The target is a bacterial HTH merR-type domain-containing protein.

Target sequence: MARSKTIYTLKEIAGMLGENLELLEEVTSNSDNIAEGEMVHVRDGSEYGTRGLTGDGVEGLQELLADIRTWDGGIRQFLIDEQCDPEMIERIMADEVKRNR

Starting binder sequence: SRRESFERLLRMAFRRFGMSPEEQERIKSIVLNNMERFERMGAEEGNWSEYEFMARVVPALRAQ

Predicted starting complex, target first:
């Protein structure tokens, strides 16, 4: 008996975890951040498609975000190191403050 | 490129563990001069991301 494997889109993951979608897009833009085989590109009719993660991929992403938040400078410095657009950084950081963890 | 990927991973690990410039240069030299070996070791850890692998390598090299 075959069982289907659940793949979560980044949009679904953002909702599930209360994470900013642009942050997830940035973290997953580099496959080095996600274990091999846990991320897929999903063709959905849009020009670029979307990314999806397995349940193990979501867990790994969640752990990585928790790690980054402990680093000197936290999420902001991570985004600066990745050379993200300043306007994007400020949008992400606005949501980050609201998390109030 | 391979080198650029390792430099990014090292930057992430150095942020996580907070290292002096001297420690960073020593570890960077070791890793960048042995990239094929570390790639092979990382590939053997199939359940880890490249970042997770490097986050284990860096503190091990620091302790040497």
């Amino acid at each position: 008996m075959a069982r289907s494997k659940t793949i979560y889109t980044l949009k679904e993951i953002a909702g599930m975890l209360g994470e900013n979608l642009e942050l997830l897009e940035e973290v997953t833009s580099n496959s080095d951040n996600i274990a091999e085989g846990e991320m897929v590109h999903v063709r959905d009719g849009s020009e670029y498609g979307t990314r999806g993660l397995t349940g193990d991929g979501v867990e790994g992403l969640q752990e990585l975000l928790a790690d980054i938040r402990t680093w000197d400078g936290g999420i902001r410095q991570f985004l600066i190191d990745e050379q993200c657009d300043p306007e994007m950084i400020e949008r992400i950081m606005a949501d980050e403050v609201k998390r109030n963890r | 490129s391979r080198r650029e990927s390792f430099e990014r991973l090292l930057r992430m690990a150095f942020r996580r563990f907070g290292m002096s410039p001297e420690e960073q240069e020593r570890i960077k030299s070791i890793v960048l001069n042995n990239m094929e070996r570390f790639e092979r070791m990382g590939a053997e850890e199939g359940n880890w991301s490249e970042y997770e692998f490097m986050a284990r390598v860096v503190p091990a090299l620091r302790a040497q």

All structures and binding outcomes described here are computed predictions, and none comes from an experiment.

Round 1 changes the binder's serine 5 to arginine and tryptophan 48 to methionine. The variant ranks lower than the starting design, which remains the reference, the best design so far and the basis for the next changes. In the reference, Ser5 in helix 1 only grazes the target's Asp32, and the loop residue Trp48 only grazes the target's Ala35. The model cannot place the variant with confidence, and those faint contacts do not explain why.

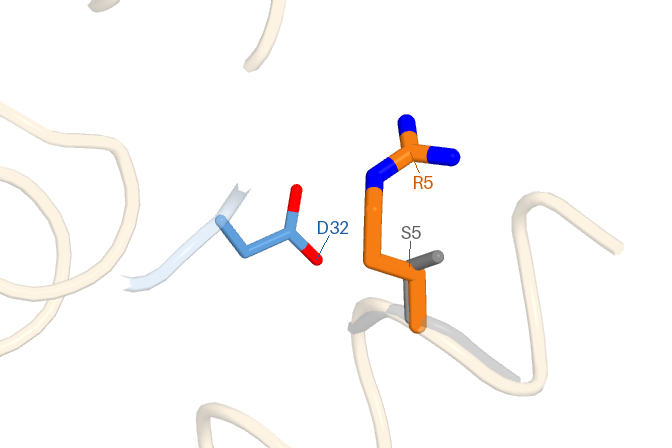
Serine 5 to arginine, overlaid on the reference pose near target Asp32, with the old side chain gray, the new one orange and target residues blue. Here and below, any dashes link polar atoms that lie close in one sampled model; the text counts only contacts that most of the models share.

Round 2 changes leucine 9 to phenylalanine and tyrosine 51 to threonine. Predicted affinity is lower, and neither is kept. The binder's Leu9 rests against target Asp32, while Tyr51, in helix 3, makes a backbone hydrogen bond with that residue and packs against target Leu64 and Trp71. No reliable pose emerges. Threonine may be too short to reach this hydrophobic patch, or phenylalanine may crowd Asp32.

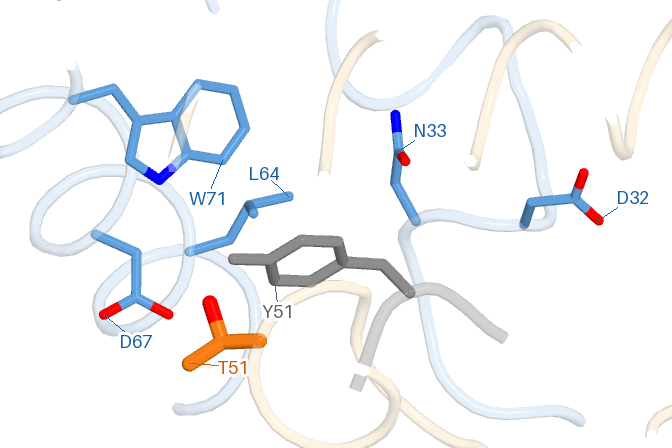
Tyrosine 51 to threonine, overlaid on the reference pose, with target Asp32, Asn33, Leu64, Asp67 and Trp71.

In round 3, serine 5 to arginine is tried alone and ranks about level with the reference, which stays. The longer, positive side chain packs against the target's Asp32 and forms a salt bridge with it, so an attractive new contact need not raise a design's rank. The result also points to the replacement of binder Trp48 as the likely source of the loss in round 1.

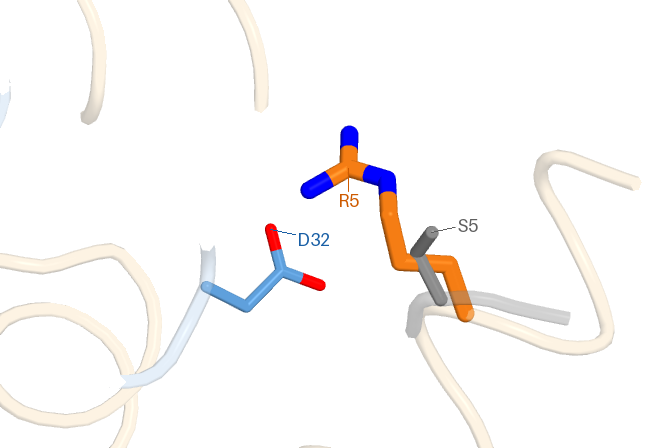
Serine 5 to arginine beside target Asp32.

Round 4 combines serine 5 to arginine with glutamate 50 to methionine. This design comes out far ahead in the prediction and becomes the reference. The binder's Glu50, in helix 3, holds a negative charge close to the target's negative Asp32. Met50 keeps the backbone hydrogen bond and the packing with Asp32 but carries no charge, and Arg5 again forms its salt bridge. Only position 50 differs from round 3, so that change accounts for the gain when Arg5 is present, plausibly in part by relieving repulsion.

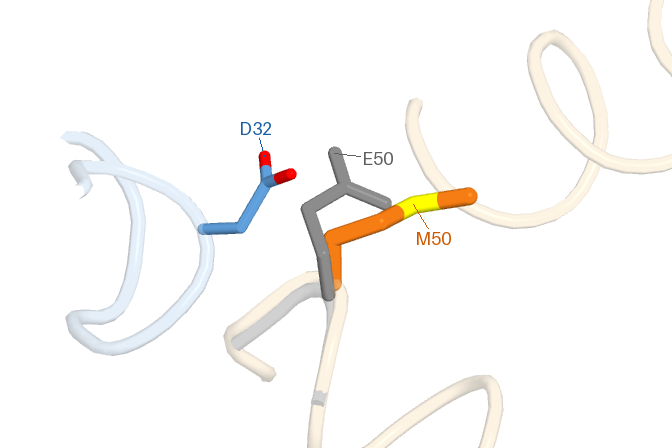
Glutamate 50 to methionine beside target Asp32.

Round 5 changes methionine 50 to tyrosine, and the variant ranks far lower, so Met50 stays. Tyrosine makes the same backbone hydrogen bond with target Asp32 and also packs against it, leaving the drop unexplained by the contacts. Since both residues are neutral, lack of charge is evidently not enough. A flexible chain may fit here better than a rigid ring.

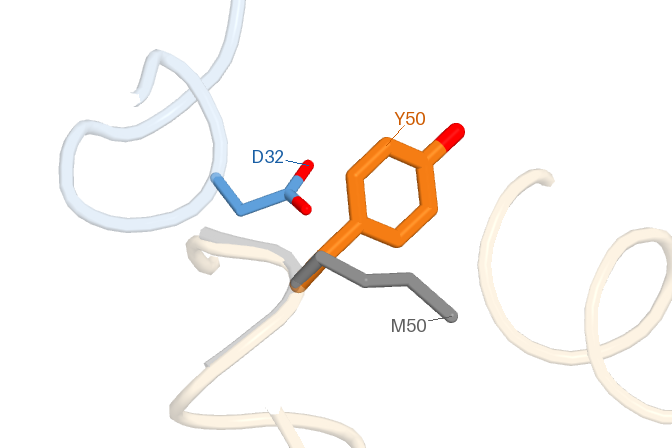
Methionine 50 to tyrosine beside target Asp32.

With methionine 12 to leucine and tyrosine 51 to histidine, the round 6 design is far less likely to bind, by the model, and is set aside. In the reference, both binder residues lie against the target's Trp71, and Tyr51 also covers target Leu64. The variant's placement is uncertain. A branched leucine or a smaller, more polar histidine could match this surface poorly, but their effects cannot be separated.

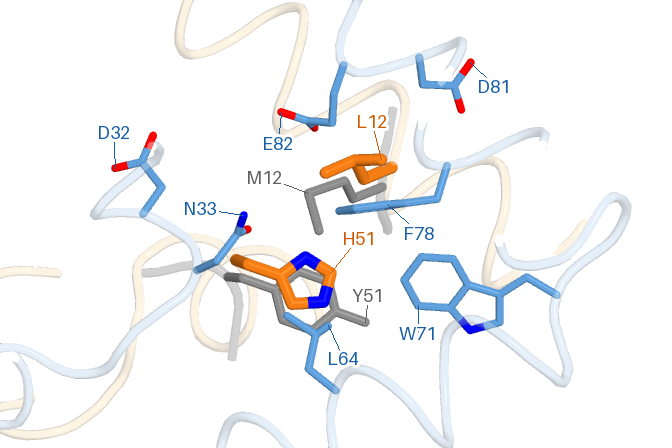
Tyrosine 51 to histidine and methionine 12 to leucine, with target residues including Asp32, Leu64, Trp71 and Phe78.

Round 7 changes phenylalanine 6 to isoleucine and serine 49 to alanine. Predicted affinity falls sharply, and the reference stands. The binder's Phe6, in helix 1, has no consistent contact with the target, whereas its loop residue Ser49 sits against target Asn33 and Ile34. The model finds no dependable arrangement for the variant. Losing the serine hydroxyl might unsettle the loop, or losing the aromatic ring might disturb the binder's own packing.

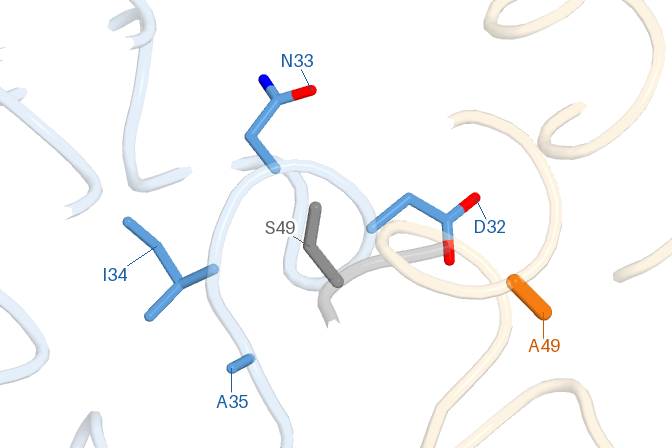
Serine 49 to alanine, overlaid on the reference pose, with target Asp32, Asn33, Ile34 and Ala35.

Round 8 changes methionine 12 to phenylalanine and arginine 15 to methionine, both in helix 1. The pair comes out far behind in the prediction and is dropped. Phe12 keeps the contact with target Trp71 and also reaches Phe78 and Glu82. Met15, however, only brushes the target, giving up arginine's salt bridge to Asp81 and its packing against Trp71 and Gln77.

Elsewhere, binder Arg16 gains packing against target Asp67, binder Arg8 loses it with target Asn30, and binder Glu52 no longer sits near the like charge of target Glu63. The lost salt bridge is a plausible cause of the drop, although the bulkier residue at position 12 could also shift the fit.

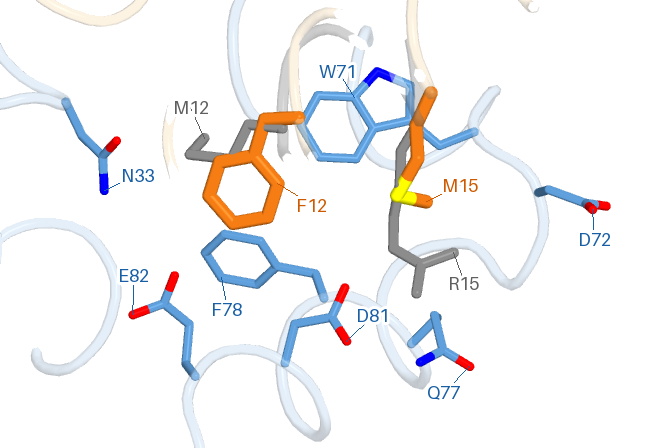
Arginine 15 to methionine and methionine 12 to phenylalanine, with target residues including Trp71, Gln77, Phe78, Asp81 and Glu82.

Round 9 changes isoleucine 30 to glutamate and glycine 46 to serine. Predicted affinity is essentially unchanged, and neither is carried forward. Binder position 30, in helix 2, makes no lasting target contact with either side chain. In the loop, Gly46 skims target Glu36, and Ser46 skims both Ala35 and Glu36. Such marginal involvement is consistent with the tie.

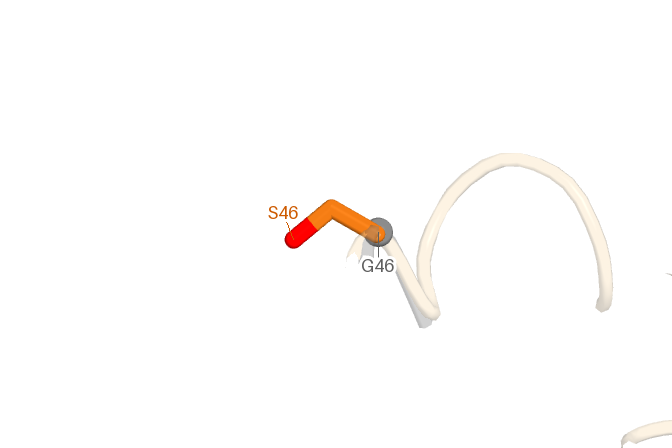
Glycine 46 to serine, with no target residue near enough to be drawn.

In round 10, arginine 5 to threonine ranks far lower, so Arg5 is retained. Threonine is short and neutral and cannot reproduce the salt bridge to target Asp32, and the model no longer settles on a pose. Arginine makes little difference in round 3, with Glu50 present, yet replacing it is costly alongside Met50. This suggests that the two binder positions work together around the same aspartate.

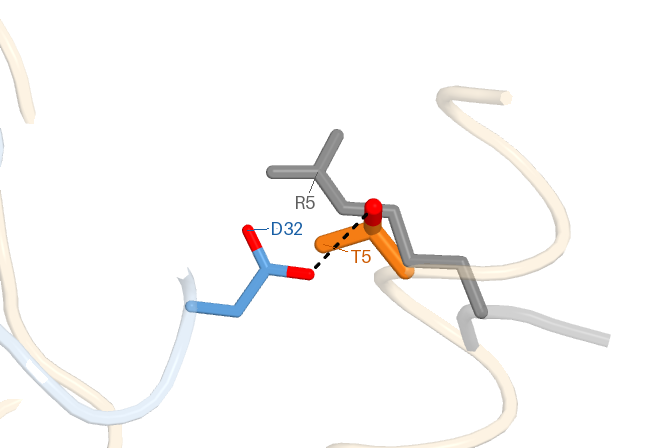
Arginine 5 to threonine beside target Asp32.

Round 11 pairs tryptophan 48 to methionine with serine 49 to alanine. By the model, this variant is much less likely to bind, and the reference is unchanged. The original loop residues lie along target Asn33, Ile34 and Ala35, with Ser49 making the closer contact, while their replacements cannot be located reliably. Each change has already appeared in a lower-ranked pair, which suggests a sensitive loop without showing which residue matters more.

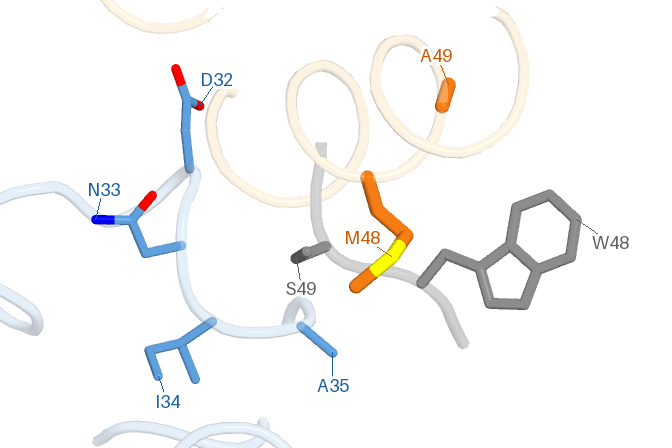
Serine 49 to alanine and tryptophan 48 to methionine, overlaid on the reference pose, with target Asp32 through Ala35.

Round 12 changes arginine 5 to glutamate and asparagine 47 to glutamate. The design falls far behind in the prediction and is not kept. Its bound position is unresolved, but Glu5 would replace a salt bridge to target Asp32 with a like charge. The binder's Asn47 only lightly touches target Ala35, and a glutamate in that loop would add more negative charge near an already acidic stretch. Repulsion from either site is a reasonable inference.

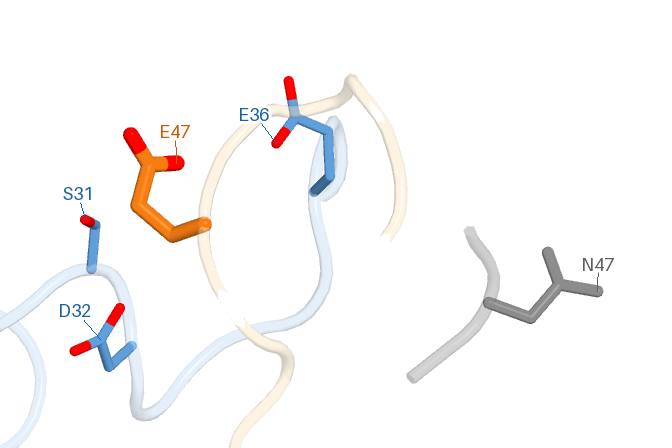
Asparagine 47 to glutamate, overlaid on the reference pose, with target Ser31, Asp32 and Glu36.

Round 13 tries arginine 5 to lysine with methionine 12 to tryptophan. Predicted affinity is much lower, and both are discarded. Lysine keeps the positive charge but lacks the broad guanidinium group that arginine offers to target Asp32. Tryptophan is much bulkier than the methionine lying against target Trp71. Either difference could matter, and the model gives no trustworthy complex from which to judge.

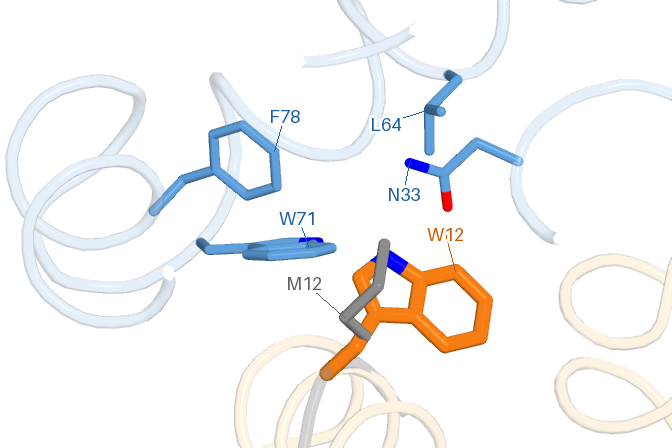
Methionine 12 to tryptophan, overlaid on the reference pose, with target Asn33, Leu64, Trp71 and Phe78.

Round 14 changes arginine 8 to proline and arginine 11 to leucine. The variant ranks far below the reference, which holds. The binder's Arg8 packs against target Asn30 and Glu82 and forms a salt bridge with the latter, while its Arg11 lies against target Asp81. No clear binding mode remains. The changes remove two positive charges facing acidic residues, and proline, which lacks a backbone amide hydrogen, may also distort helix 1.

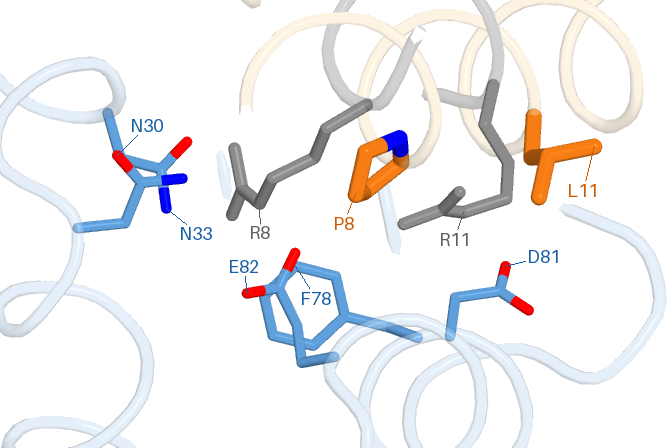
Arginine 8 to proline and arginine 11 to leucine, with target Asn30, Asn33, Phe78, Asp81 and Glu82.

Round 15 changes arginine 16 to methionine. The design is more likely to bind, by the model, and becomes the reference. Arg16, in helix 1, forms a salt bridge with target Asp67 and leans on target Trp71, whereas Met16 simply packs against Asp67. Meanwhile, the binder's Tyr51 gains a hydrogen bond to Asp67 and loses its packing against Trp71. Methionine may free the aspartate to accept that hydrogen bond, so a salt bridge can be worth trading when a neighbor supplies another polar partner.

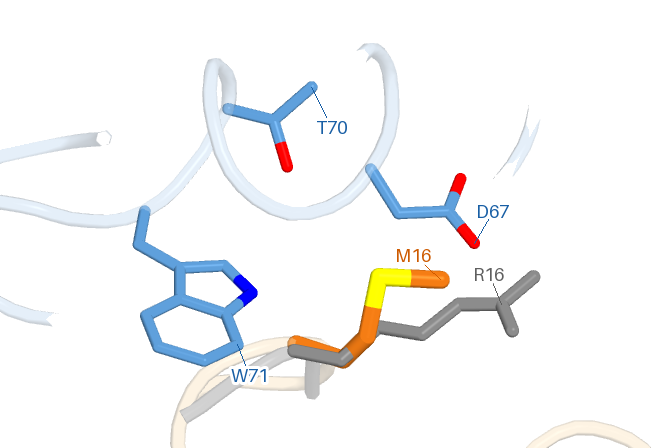
Arginine 16 to methionine, with target Asp67, Thr70 and Trp71.

In round 16, serine 49 to lysine gives a far lower predicted affinity, and serine stays. Ser49 fits against the target's Asn33 and Ile34, and with lysine there the model is unsure where the binder sits. The long side chain may not suit this close approach of the loop, even though its charge is opposite to that of the nearby acidic residues.

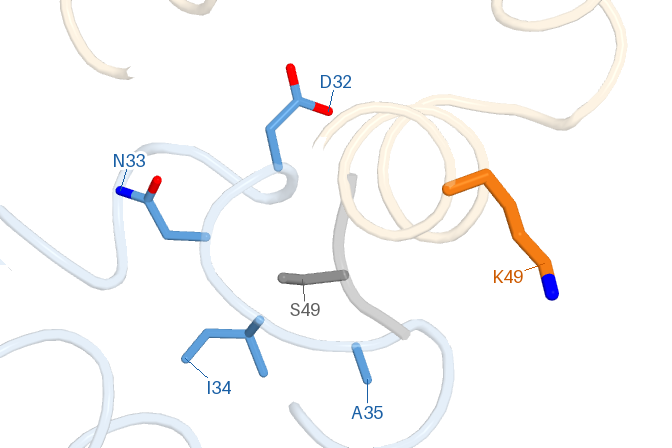
Serine 49 to lysine, overlaid on the reference pose, with target Asp32 through Ala35.

Round 17 changes asparagine 47 to methionine and serine 49 to aspartate. The pair comes out far behind in the prediction and is not adopted. In the reference, binder Asn47 grazes target Ala35 and binder Ser49 meets target Asn33 and Ile34, but the variant has no well-defined pose. Aspartate would bring a negative charge near target Asp32, a plausible penalty, although a contribution from Met47 cannot be excluded.

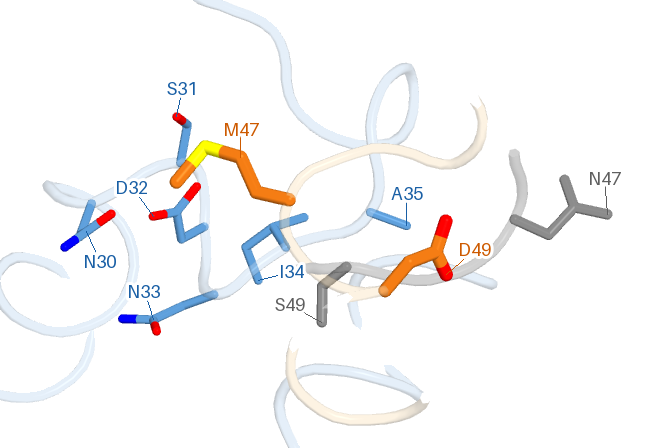
Serine 49 to aspartate and asparagine 47 to methionine, overlaid on the reference pose, with target Asn30 through Ala35.

The best design overall is the one from round 15, which carries serine 5 to arginine, arginine 16 to methionine and glutamate 50 to methionine. It ranks far higher than the start, and its interface is predicted with confidence.

Final binder sequence: SRRERFERLLRMAFRMFGMSPEEQERIKSIVLNNMERFERMGAEEGNWSMYEFMARVVPALRAQ

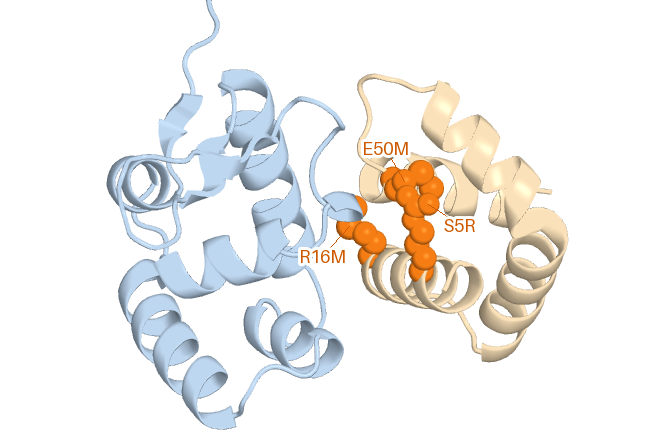
The whole final complex, with the target pale blue, the binder pale orange and the side chains that differ from the start as orange spheres.

The predictions favor a binder that surrounds the target's Asp32 without repelling it. Arg5 supplies a salt bridge, Leu9 and Met50 supply packing, and the backbones of Met50 and Tyr51 supply hydrogen bonds. Along helix 1, the favored design keeps arginines at positions 8, 11 and 15, facing target Asp81 and Glu82, with Met12 against target Trp71. Support for those four residues, as for Leu9 and Tyr51, comes only from paired changes. At target Asp67, the model prefers methionine to arginine at binder position 16, with Tyr51 providing a hydrogen bond while also covering target Leu64. In the binder's loop, it favors keeping Trp48 and the small, polar Ser49.

The predictions argue against acidic binder residues near target Asp32, threonine at position 5, tyrosine at position 50 and lysine at position 49. With less certainty about the individual cause, they also disfavor proline in helix 1, aromatic bulk at position 12 and smaller replacements for Tyr51.